Engineer: A binder must pay for stripping water from whatever surface it covers, and our site mixes aromatic rings and prolines with acidic side chains and exposed backbone. Which side chains repay that cost? The target is a SnoaL-like domain-containing protein from leotiomyceta, and every substitution is in a 63-residue minibinder.

Target sequence: MHITALAASALALLATTVTASPWPPSTYRNTAASKSSPAGGAPYCPPRRATVAEQRAIFAEFVQKFLVEQNATRALLDHVSEDYIQHNPFFPSGRQVVLDAFASFPVGATNATILNQAFDANRGFVHYRQDTAGAAEPSAIVDLYRFEGTCIMEHWDVIQERPANATNPLAMF

Starting binder: NKLNREDLEKMIKAFKKLKKYLKKDGQDSPESIARLAEFFMRQFEQFGMGGEDTEEMLRAELE

Predicted structure:
């Protein structure tokens, strides 16, 4: 995985530049003494009070860790409740379940290109293209998260693999 | 794009752990375990690791 991750990192950088802005504004970048994170910083669970603006920043932080950096362990430990509710049909609920699953899957075997992202009403969603090594067609994924304050408490997803020979050249993306 | 033996072994270990979580929560019906196995088989196939040997290894964990 580390050799594949190095090659995938070069490709991920190209994909990131296509998605527009991979970096927060430089005004958040200060010396090591600056306050770094909304609502007191990670870990964000159990829930703490957060404004909508803080929740959006926390969700963007999660998406960066989970999809861009592909550091599922850090993303899950920092952002997801131990007892979160999972709606993916293949997994039971609970953070430890997905911690174990993602820790064992090859990192860098997939690449995520973020297409749409928004947060409102305690709900964050991200729509992205996932390319998987060895797969002939990409998948479109929408992940939806329910927040309580700072903390992700619940997750749904919708996953569709692009059919071969799709009629619409803009299918799913 | 072919995964190595170490990657396969890690994924089998993940399957074993997730089975234990289902059992601990009382949700280890044969149907639930078969569904989890189906997910892992799809991952193996997607990563180019599908085949009789991989299926046999996963089936052994069902018995």
């Amino acid at each position: 995985m580390h050799i594949t991750a190095l090659a995938a990192s070069a490709l991920a950088l190209l994909a990131t530049t296509v998605t527009a802005s991979p970096w927060p504004p430089s005004t958040y970048r200060n010396t090591a003494a600056s306050k770094s994170s909304p609502a007191g910083g990670a870990p964000y669970c159990p829930p703490r009070r957060a404004t909508v603006a803080e929740q959006r920043a926390i969700f963007a932080e999660f998406v960066q860790k989970f999809l861009v950096e592909q550091n599922a362990t850090r993303a899950l430990l920092d952002h997801v409740s131990e007892d979160y509710i999972q709606h993916n049909p293949f997994f039971p609920s609970g953070r430890q379940v997905v911690l174990d699953a993602f820790a064992s899957f090859p990192v860098g075997a997939t690449n995520a290109t973020i297409l749409n992202q928004a947060f409102d009403a305690n709900r964050g969603f991200v729509h992205y293209r996932q390319d998987t090594a060895g797969a002939a067609e990409p998948s479109a994924i929408v992940d939806l998260y329910r927040f309580e304050g700072t903390c992700i408490m619940e997750h749904w997803d919708v996953i569709q693999e692009r059919p071969a020979n799709a009629t619409n050249p803009l299918a799913m993306f | 794009n072919k995964l190595n033996r170490e990657d396969l072994e890690k994924m089998i270990k993940a399957f074993k752990k997730l089975k234990k979580y289902l059992k601990k929560d009382g949700q280890d019906s044969p149907e639930s375990i078969a569904r989890l196995a189906e997910f892992f088989m799809r991952q193996f196939e997607q990563f180019g690791m599908g085949g009789e040997d991989t299926e046999e290894m996963l089936r052994a964990e069902l018995e």

Analyst: Every structure and every verdict on binding here is computed, not measured. Each candidate is compared with the parent, the best design so far. The starting binder has no reliably predicted position on the target.

Engineer: Consider Arg35→Leu, in the second helix. Does it raise, lower or preserve binding?

Analyst: It lowers predicted binding. A positive charge gives way to a hydrocarbon branch, but neither version docks convincingly, so contacts cannot explain the drop.

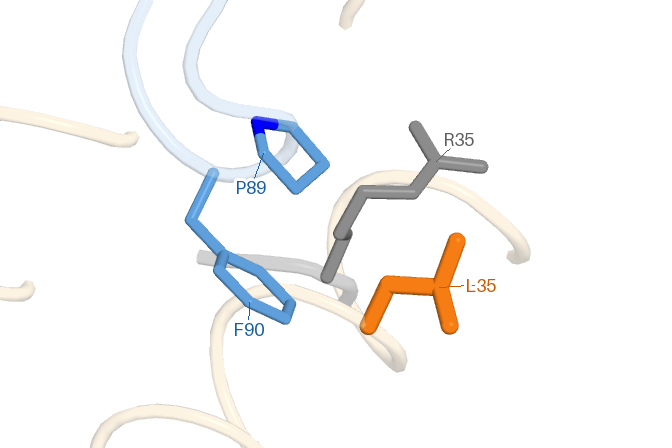
Arg35→Leu with target Pro89 and Phe90, showing the old side chain in gray, the new in orange and target residues in blue. These views use one predicted model apiece and draw its polar contacts as dashes; only those that persist from model to model count as bonds in the text.

Engineer: Is Leu3→Val, in the opening loop, better, worse or a tie?

Analyst: A predicted tie. The shorter valine settles against target Pro106, but that brings no clear advantage, and the parent stays.

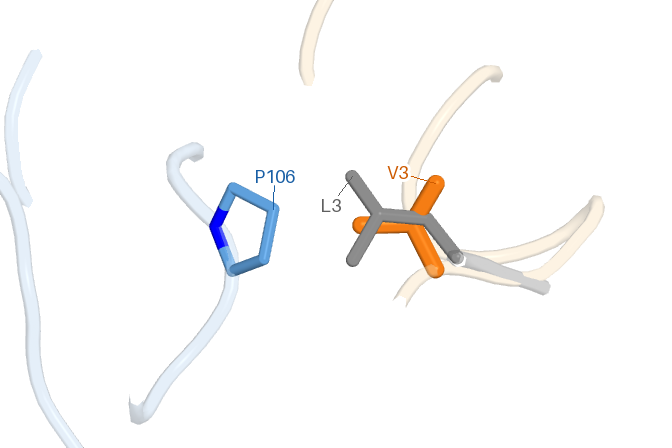
Leu3→Val with target Pro106.

Engineer: Where does Phe39→Lys, in the second helix, land relative to the parent?

Analyst: Below it, in the predictions. An aromatic ring becomes a flexible, charged chain. With neither design placed reliably, I cannot point to a lost contact.

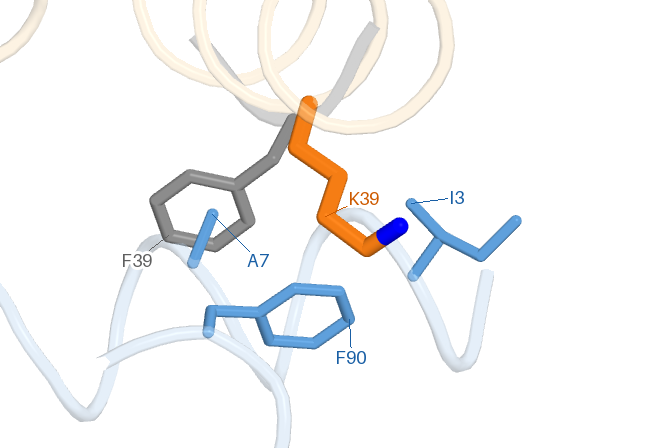
Phe39→Lys with target Ile3, Ala7 and Phe90.

Engineer: After Arg35→Val, does the binder hold on more or less avidly?

Analyst: Less avidly, the model suggests, and its placement remains uncertain. Valine and leucine both fall short here, so removing arginine's length or charge may be the common cost.

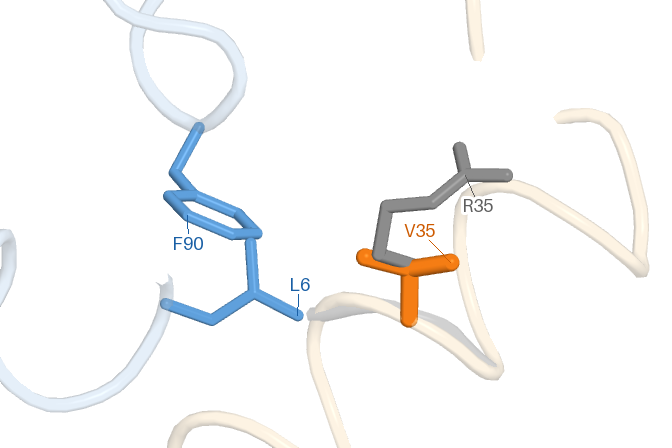
Arg35→Val with target Leu6 and Phe90.

Engineer: What do Leu18→Ile and Leu22→Met, together in the first helix, do to binding?

Analyst: They raise predicted binding greatly, and the binder now has a well-defined position. Ile18 lies against target Pro92, Val97 and Ala101, while Met22 also meets Pro92. Branched isoleucine and flexible methionine plausibly fit this nonpolar patch better than two leucines, though I cannot divide the credit. This becomes the parent.

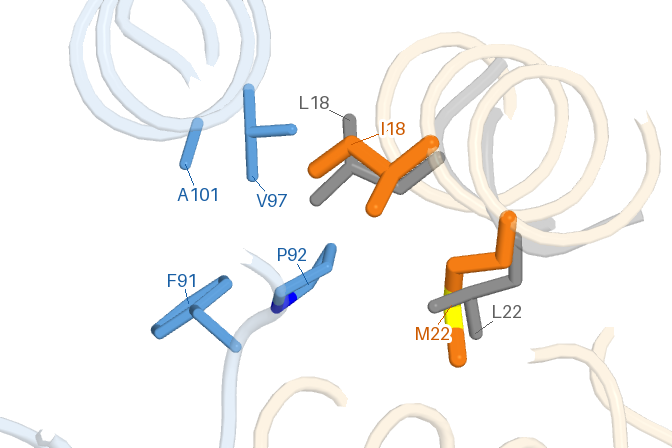
Leu18→Ile and Leu22→Met with target Phe91, Pro92, Val97 and Ala101.

Engineer: How would you tag Ala14→Val, in the same helix?

Analyst: Worse, by prediction. Alanine only grazes target Asp100 and Ser104, whereas valine presses on both. Binder Met11 gains target Phe105, but Ile18 loses Ala101. Extra bulk against polar residues may nudge the helix out of its seat.

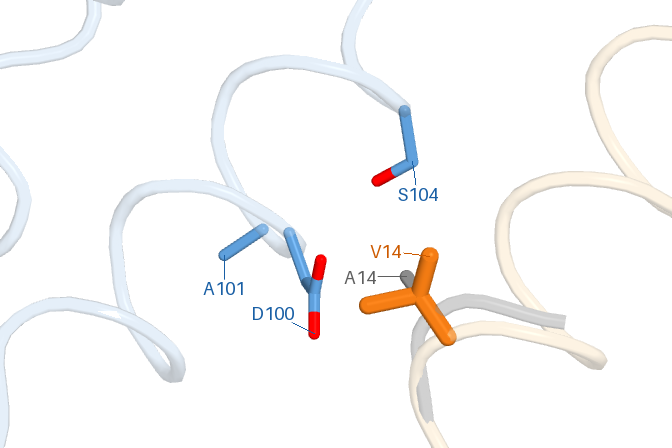
Ala14→Val with target Asp100, Ala101 and Ser104.

Engineer: Where does Lys17→Asn with Phe39→His land?

Analyst: Far below the parent in the model, with no dependable placement left. In the parent, Lys17 on the first helix forms a salt bridge with target Asp100, and Phe39 nestles against target Ala10, Phe90, Phe91 and Phe105. Asparagine lacks the charge and histidine is a more polar ring, so either could be responsible.

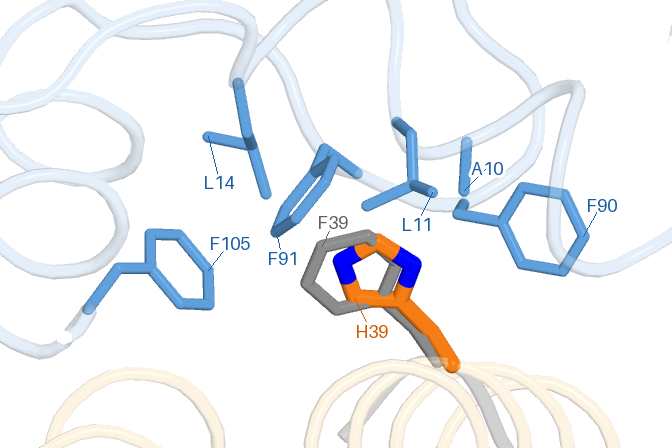
Phe39→His with target Ala10, Phe90, Phe91 and Phe105.

Engineer: With Tyr21→Thr, in the first helix, is binding more or less avid?

Analyst: More avid, as predicted. Tyrosine touches target Gln96, Val97 and Asp100 and hydrogen-bonds to Asp100, while threonine keeps only Val97. Elsewhere, binder Ile18 trades Pro92 for Asp100, Met11 gains Phe105, and Lys10 leaves Ser104. I infer that the smaller side chain lets the helix settle more favorably. Thr21 is carried forward.

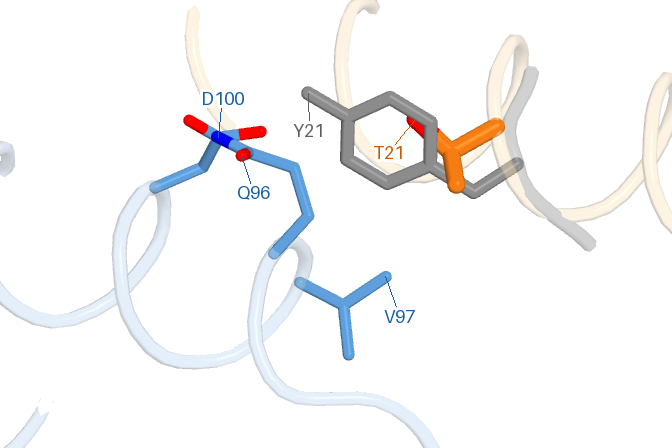
Tyr21→Thr with target Gln96, Val97 and Asp100.

Engineer: Does Glu45→Arg, in the second helix, raise, lower or preserve binding?

Analyst: It roughly preserves predicted binding. Neither side chain keeps a lasting hold on the target, which may be why reversing the charge matters little. Binder Phe47 gains Phe105 while Met11 loses Ser104 and Phe105. The parent is unchanged.

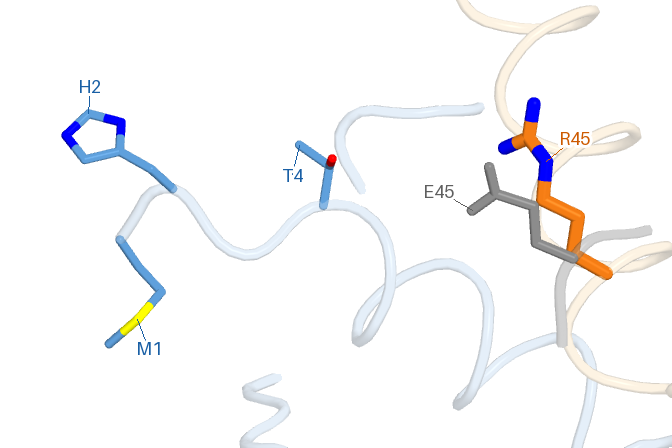
Glu45→Arg with target Met1, His2 and Thr4.

Engineer: Better, worse or a tie for Gln43→Lys, in that same helix?

Analyst: Better, the predictions say. Glutamine only brushes target Thr4, Ala7, Leu13 and Phe105, whereas lysine rests against Phe105, where its methylene chain could cover the ring. Binder Phe47 also gains Phe105, and Gln46 gains a backbone-to-backbone hydrogen bond with target Gly134. The benefit may be spread over these contacts. Lys43 joins the parent.

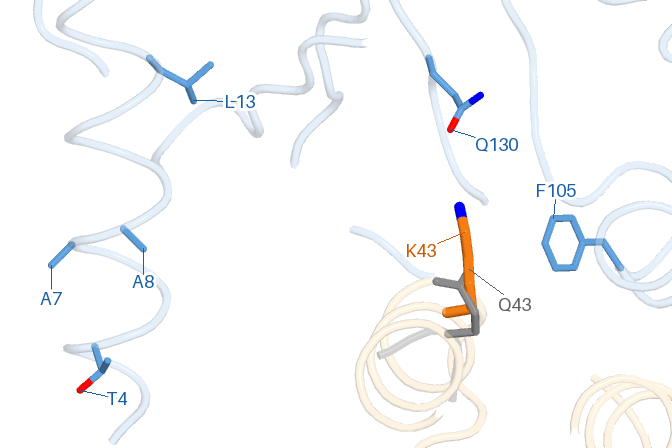
Gln43→Lys with target Leu13, Phe105 and Gln130.

Engineer: Where does Leu36→Ser with Glu45→Ile, both in the second helix, land?

Analyst: Far lower in predicted binding. Leu36 sits against target Phe91, while serine merely skims Phe90. Glu45 only grazes Gly134, and isoleucine finds no stable partner. Binder Gln46 exchanges its Gly134 bond for contact with Thr132, and Ile18 loses Asp100. I suspect the lost hydrophobic cover at 36, but the pair does not isolate it.

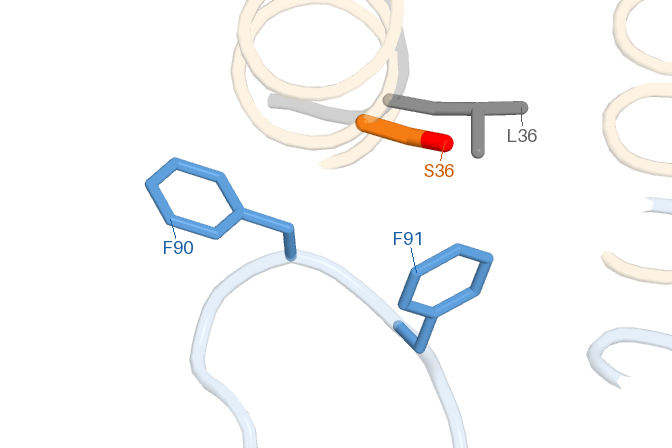
Leu36→Ser with target Phe90 and Phe91.

Engineer: After Glu38→Pro with Phe39→Leu, is binding more or less avid?

Analyst: Much less avid, the model indicates, and the docking becomes unreliable. In the parent, Glu38 leans on target Phe90, and Phe39 meets Phe90, Phe91 and Phe105. Proline lacks the amide hydrogen a helix needs, and leucine lacks a flat aromatic face. Either might disrupt this contact.

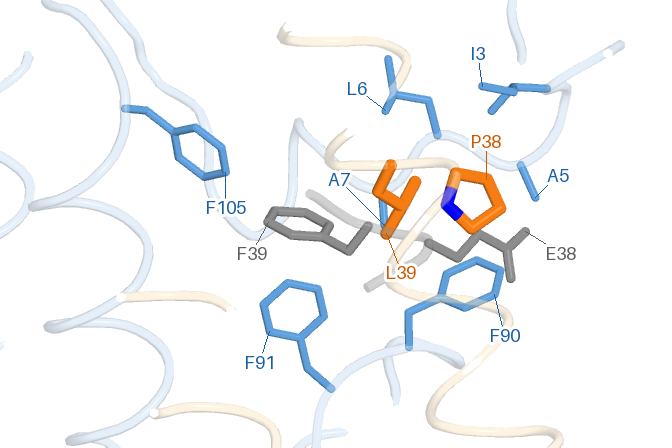
Glu38→Pro and Phe39→Leu with target Phe90, Phe91 and Phe105.

Engineer: Consider Phe39→Pro alone. What happens to binding?

Analyst: Predicted binding falls sharply. Proline still touches target Phe90 and Phe91 but misses Phe105. Binder Phe40 picks up Phe105 and Gln46 meets Thr132, yet Asp7 loses Pro106, Thr21 loses Val97, and the Gly134 bond disappears. The missing ring and a distorted helix probably both contribute.

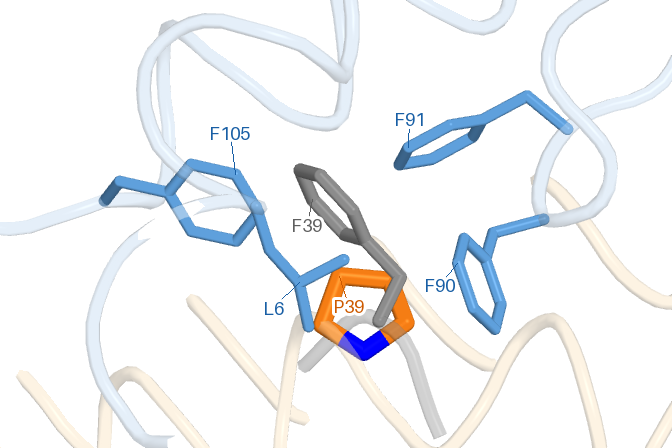
Phe39→Pro with target Phe90, Phe91 and Phe105.

Engineer: What tag goes on Lys20→Gln with Thr21→Tyr?

Analyst: Far worse, as modelled. Position 20, in the first helix, makes no lasting contact either way. Tyrosine recovers target Gln96 and Asp100, hydrogen bond included, and binder Ile18 regains Pro92. However, binder Lys17 and Ile18 no longer nestle against Asp100, and Gln46 loses its Gly134 bond.

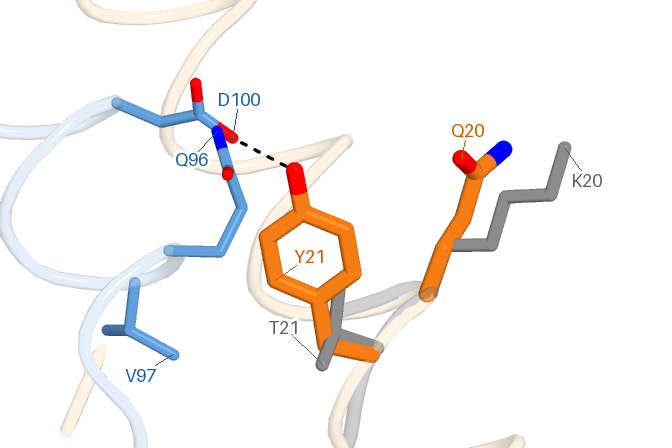
Lys20→Gln and Thr21→Tyr with target Gln96, Val97 and Asp100.

Engineer: Where does Thr21→Tyr land by itself?

Analyst: Far below the parent in the predictions, so the loss does not require Lys20→Gln. Tyrosine makes the same contacts, while Ile18 again loses Asp100 and Gln46 loses its Gly134 bond. The ring's local gains seem to come at the expense of the wider fit.

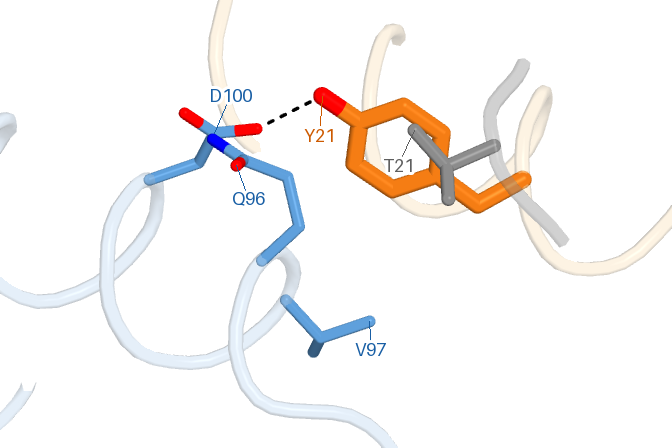
Thr21→Tyr with target Gln96, Val97 and Asp100.

Engineer: And with Thr21→Tyr plus Arg35→Leu, more or less avid?

Analyst: Less avid than the parent, by prediction, though the drop is milder than with tyrosine alone. Leucine lies against target Phe90 as arginine does, and Ile18 still loses Asp100. The Gly134 bond survives, which might soften the loss, although leucine's own contact does not explain why.

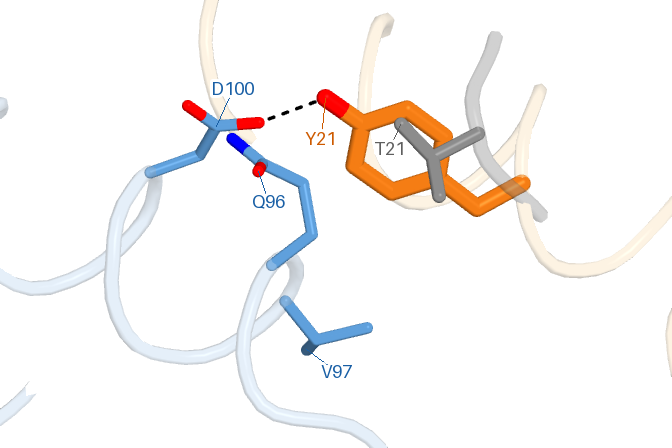
Thr21→Tyr with target Gln96, Val97 and Asp100.

Engineer: Do Met11→Leu in the first helix and Gln46→Asn in the second raise, lower or preserve binding?

Analyst: They lower predicted binding substantially. Leucine keeps methionine's contacts with target Ser104 and Phe105. Gln46 has backbone hydrogen bonds with target Gly134 and Ala135, plus a hydrogen bond to Glu161, but asparagine only grazes the stretch from Thr132 to Ala135. Being one methylene shorter, it may fail to reach Glu161 and loosen the backbone pairing. That is an inference, since Met11 changes too.

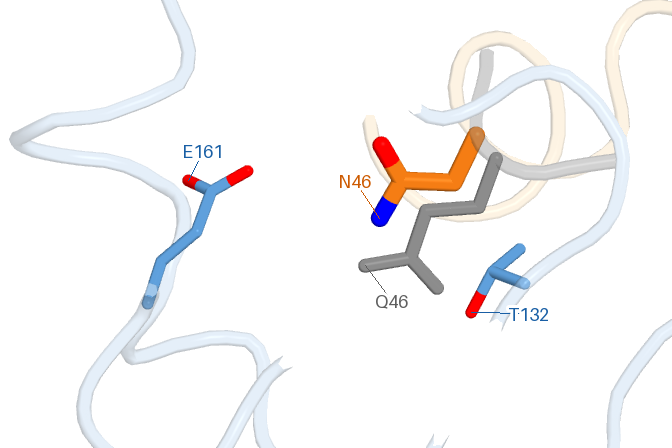
Gln46→Asn with target Thr132 and Glu161.

Engineer: Is Phe40→Thr, in the second helix, better, worse or a tie?

Analyst: Far worse, in the model. Phenylalanine only brushes target Ser104, and threonine has no persistent contact, so direct packing hardly explains it. Binder Gln27 gains Pro92, Arg42 gains Phe90, and Gln46 trades its Gly134 bond for Thr132. That rearrangement suggests Phe40 supports the binder's own fold.

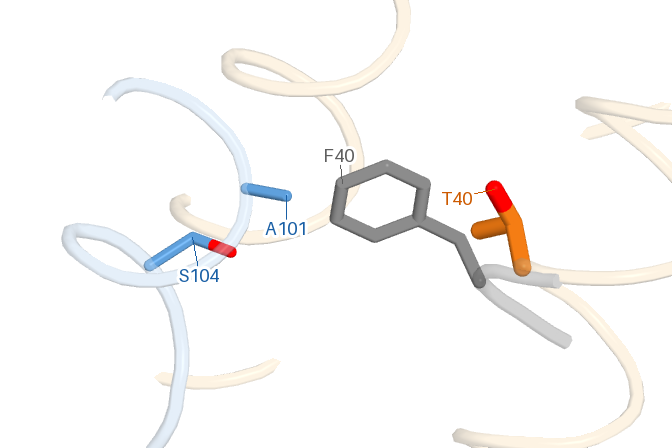
Phe40→Thr with target Ala101 and Ser104.

Engineer: Where does Gly48→His, in the loop after the second helix, land?

Analyst: Below the parent, as computed. Histidine presses on target Gly134, which glycine only skims, but Gln46 loses its bond to that residue. Binder Met11 also loses Ser104 and Phe105, while Lys10 gains Ser104. Glycine may provide the room or the backbone turn this approach needs.

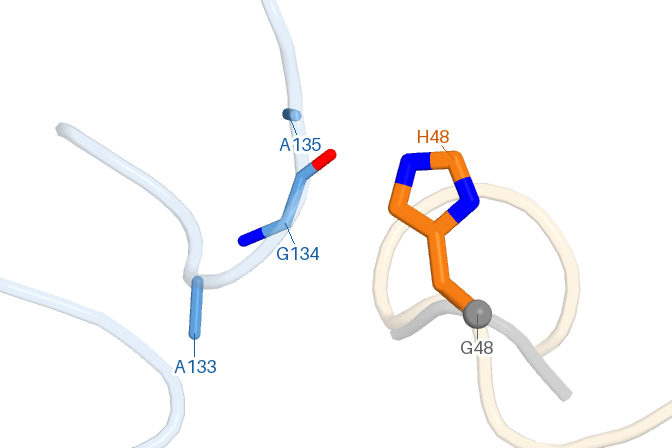
Gly48→His with target Ala133, Gly134 and Ala135.

Engineer: Which design is best overall?

Analyst: The one carrying Leu18→Ile, Tyr21→Thr, Leu22→Met and Gln43→Lys. Its predicted binding is far better than the starting binder's, and its interface is modelled with confidence.

Its sequence is: NKLNREDLEKMIKAFKKIKKTMKKDGQDSPESIARLAEFFMRKFEQFGMGGEDTEEMLRAELE

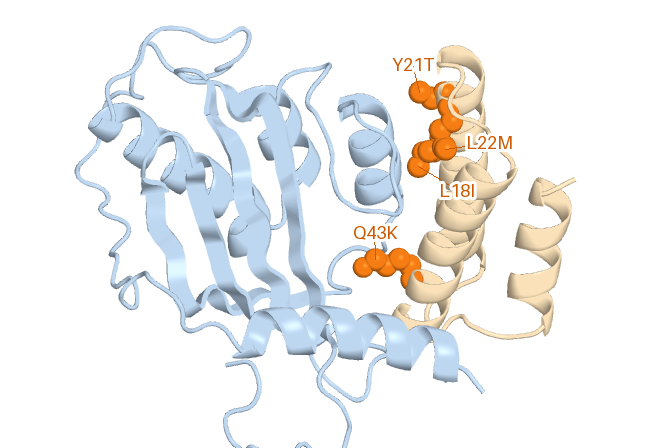
The final complex, with the target in pale blue, the binder in pale orange and side chains that differ from the start as orange spheres.

Engineer: So what does this target want from a binder?

Analyst: The predictions favor hydrophobic cover over its aromatic patch. Binder Phe39 spans target Phe90, Phe91 and Phe105, flanked by Leu36 and the long side chains of Arg35, Glu38 and Lys43. Binder Met11 and Phe47 add cover on Phe105, with Phe47 extending to Pro106, Ala109 and Thr132.

Along the first helix, they favor nonpolar Ile18 and Met22 over target Val97, Ala101 and Pro92, small residues at 14 and 21, and a positive charge at 17 facing target Asp100. Near the end of the second helix, they favor Gln46 bonding to target Gly134, Ala135 and Glu161, with glycine at 48.

They disfavor proline within the second helix, replacing Phe39 or Phe40, and extra bulk at 14, 21 or 48, where a closer local contact comes with losses elsewhere in the interface.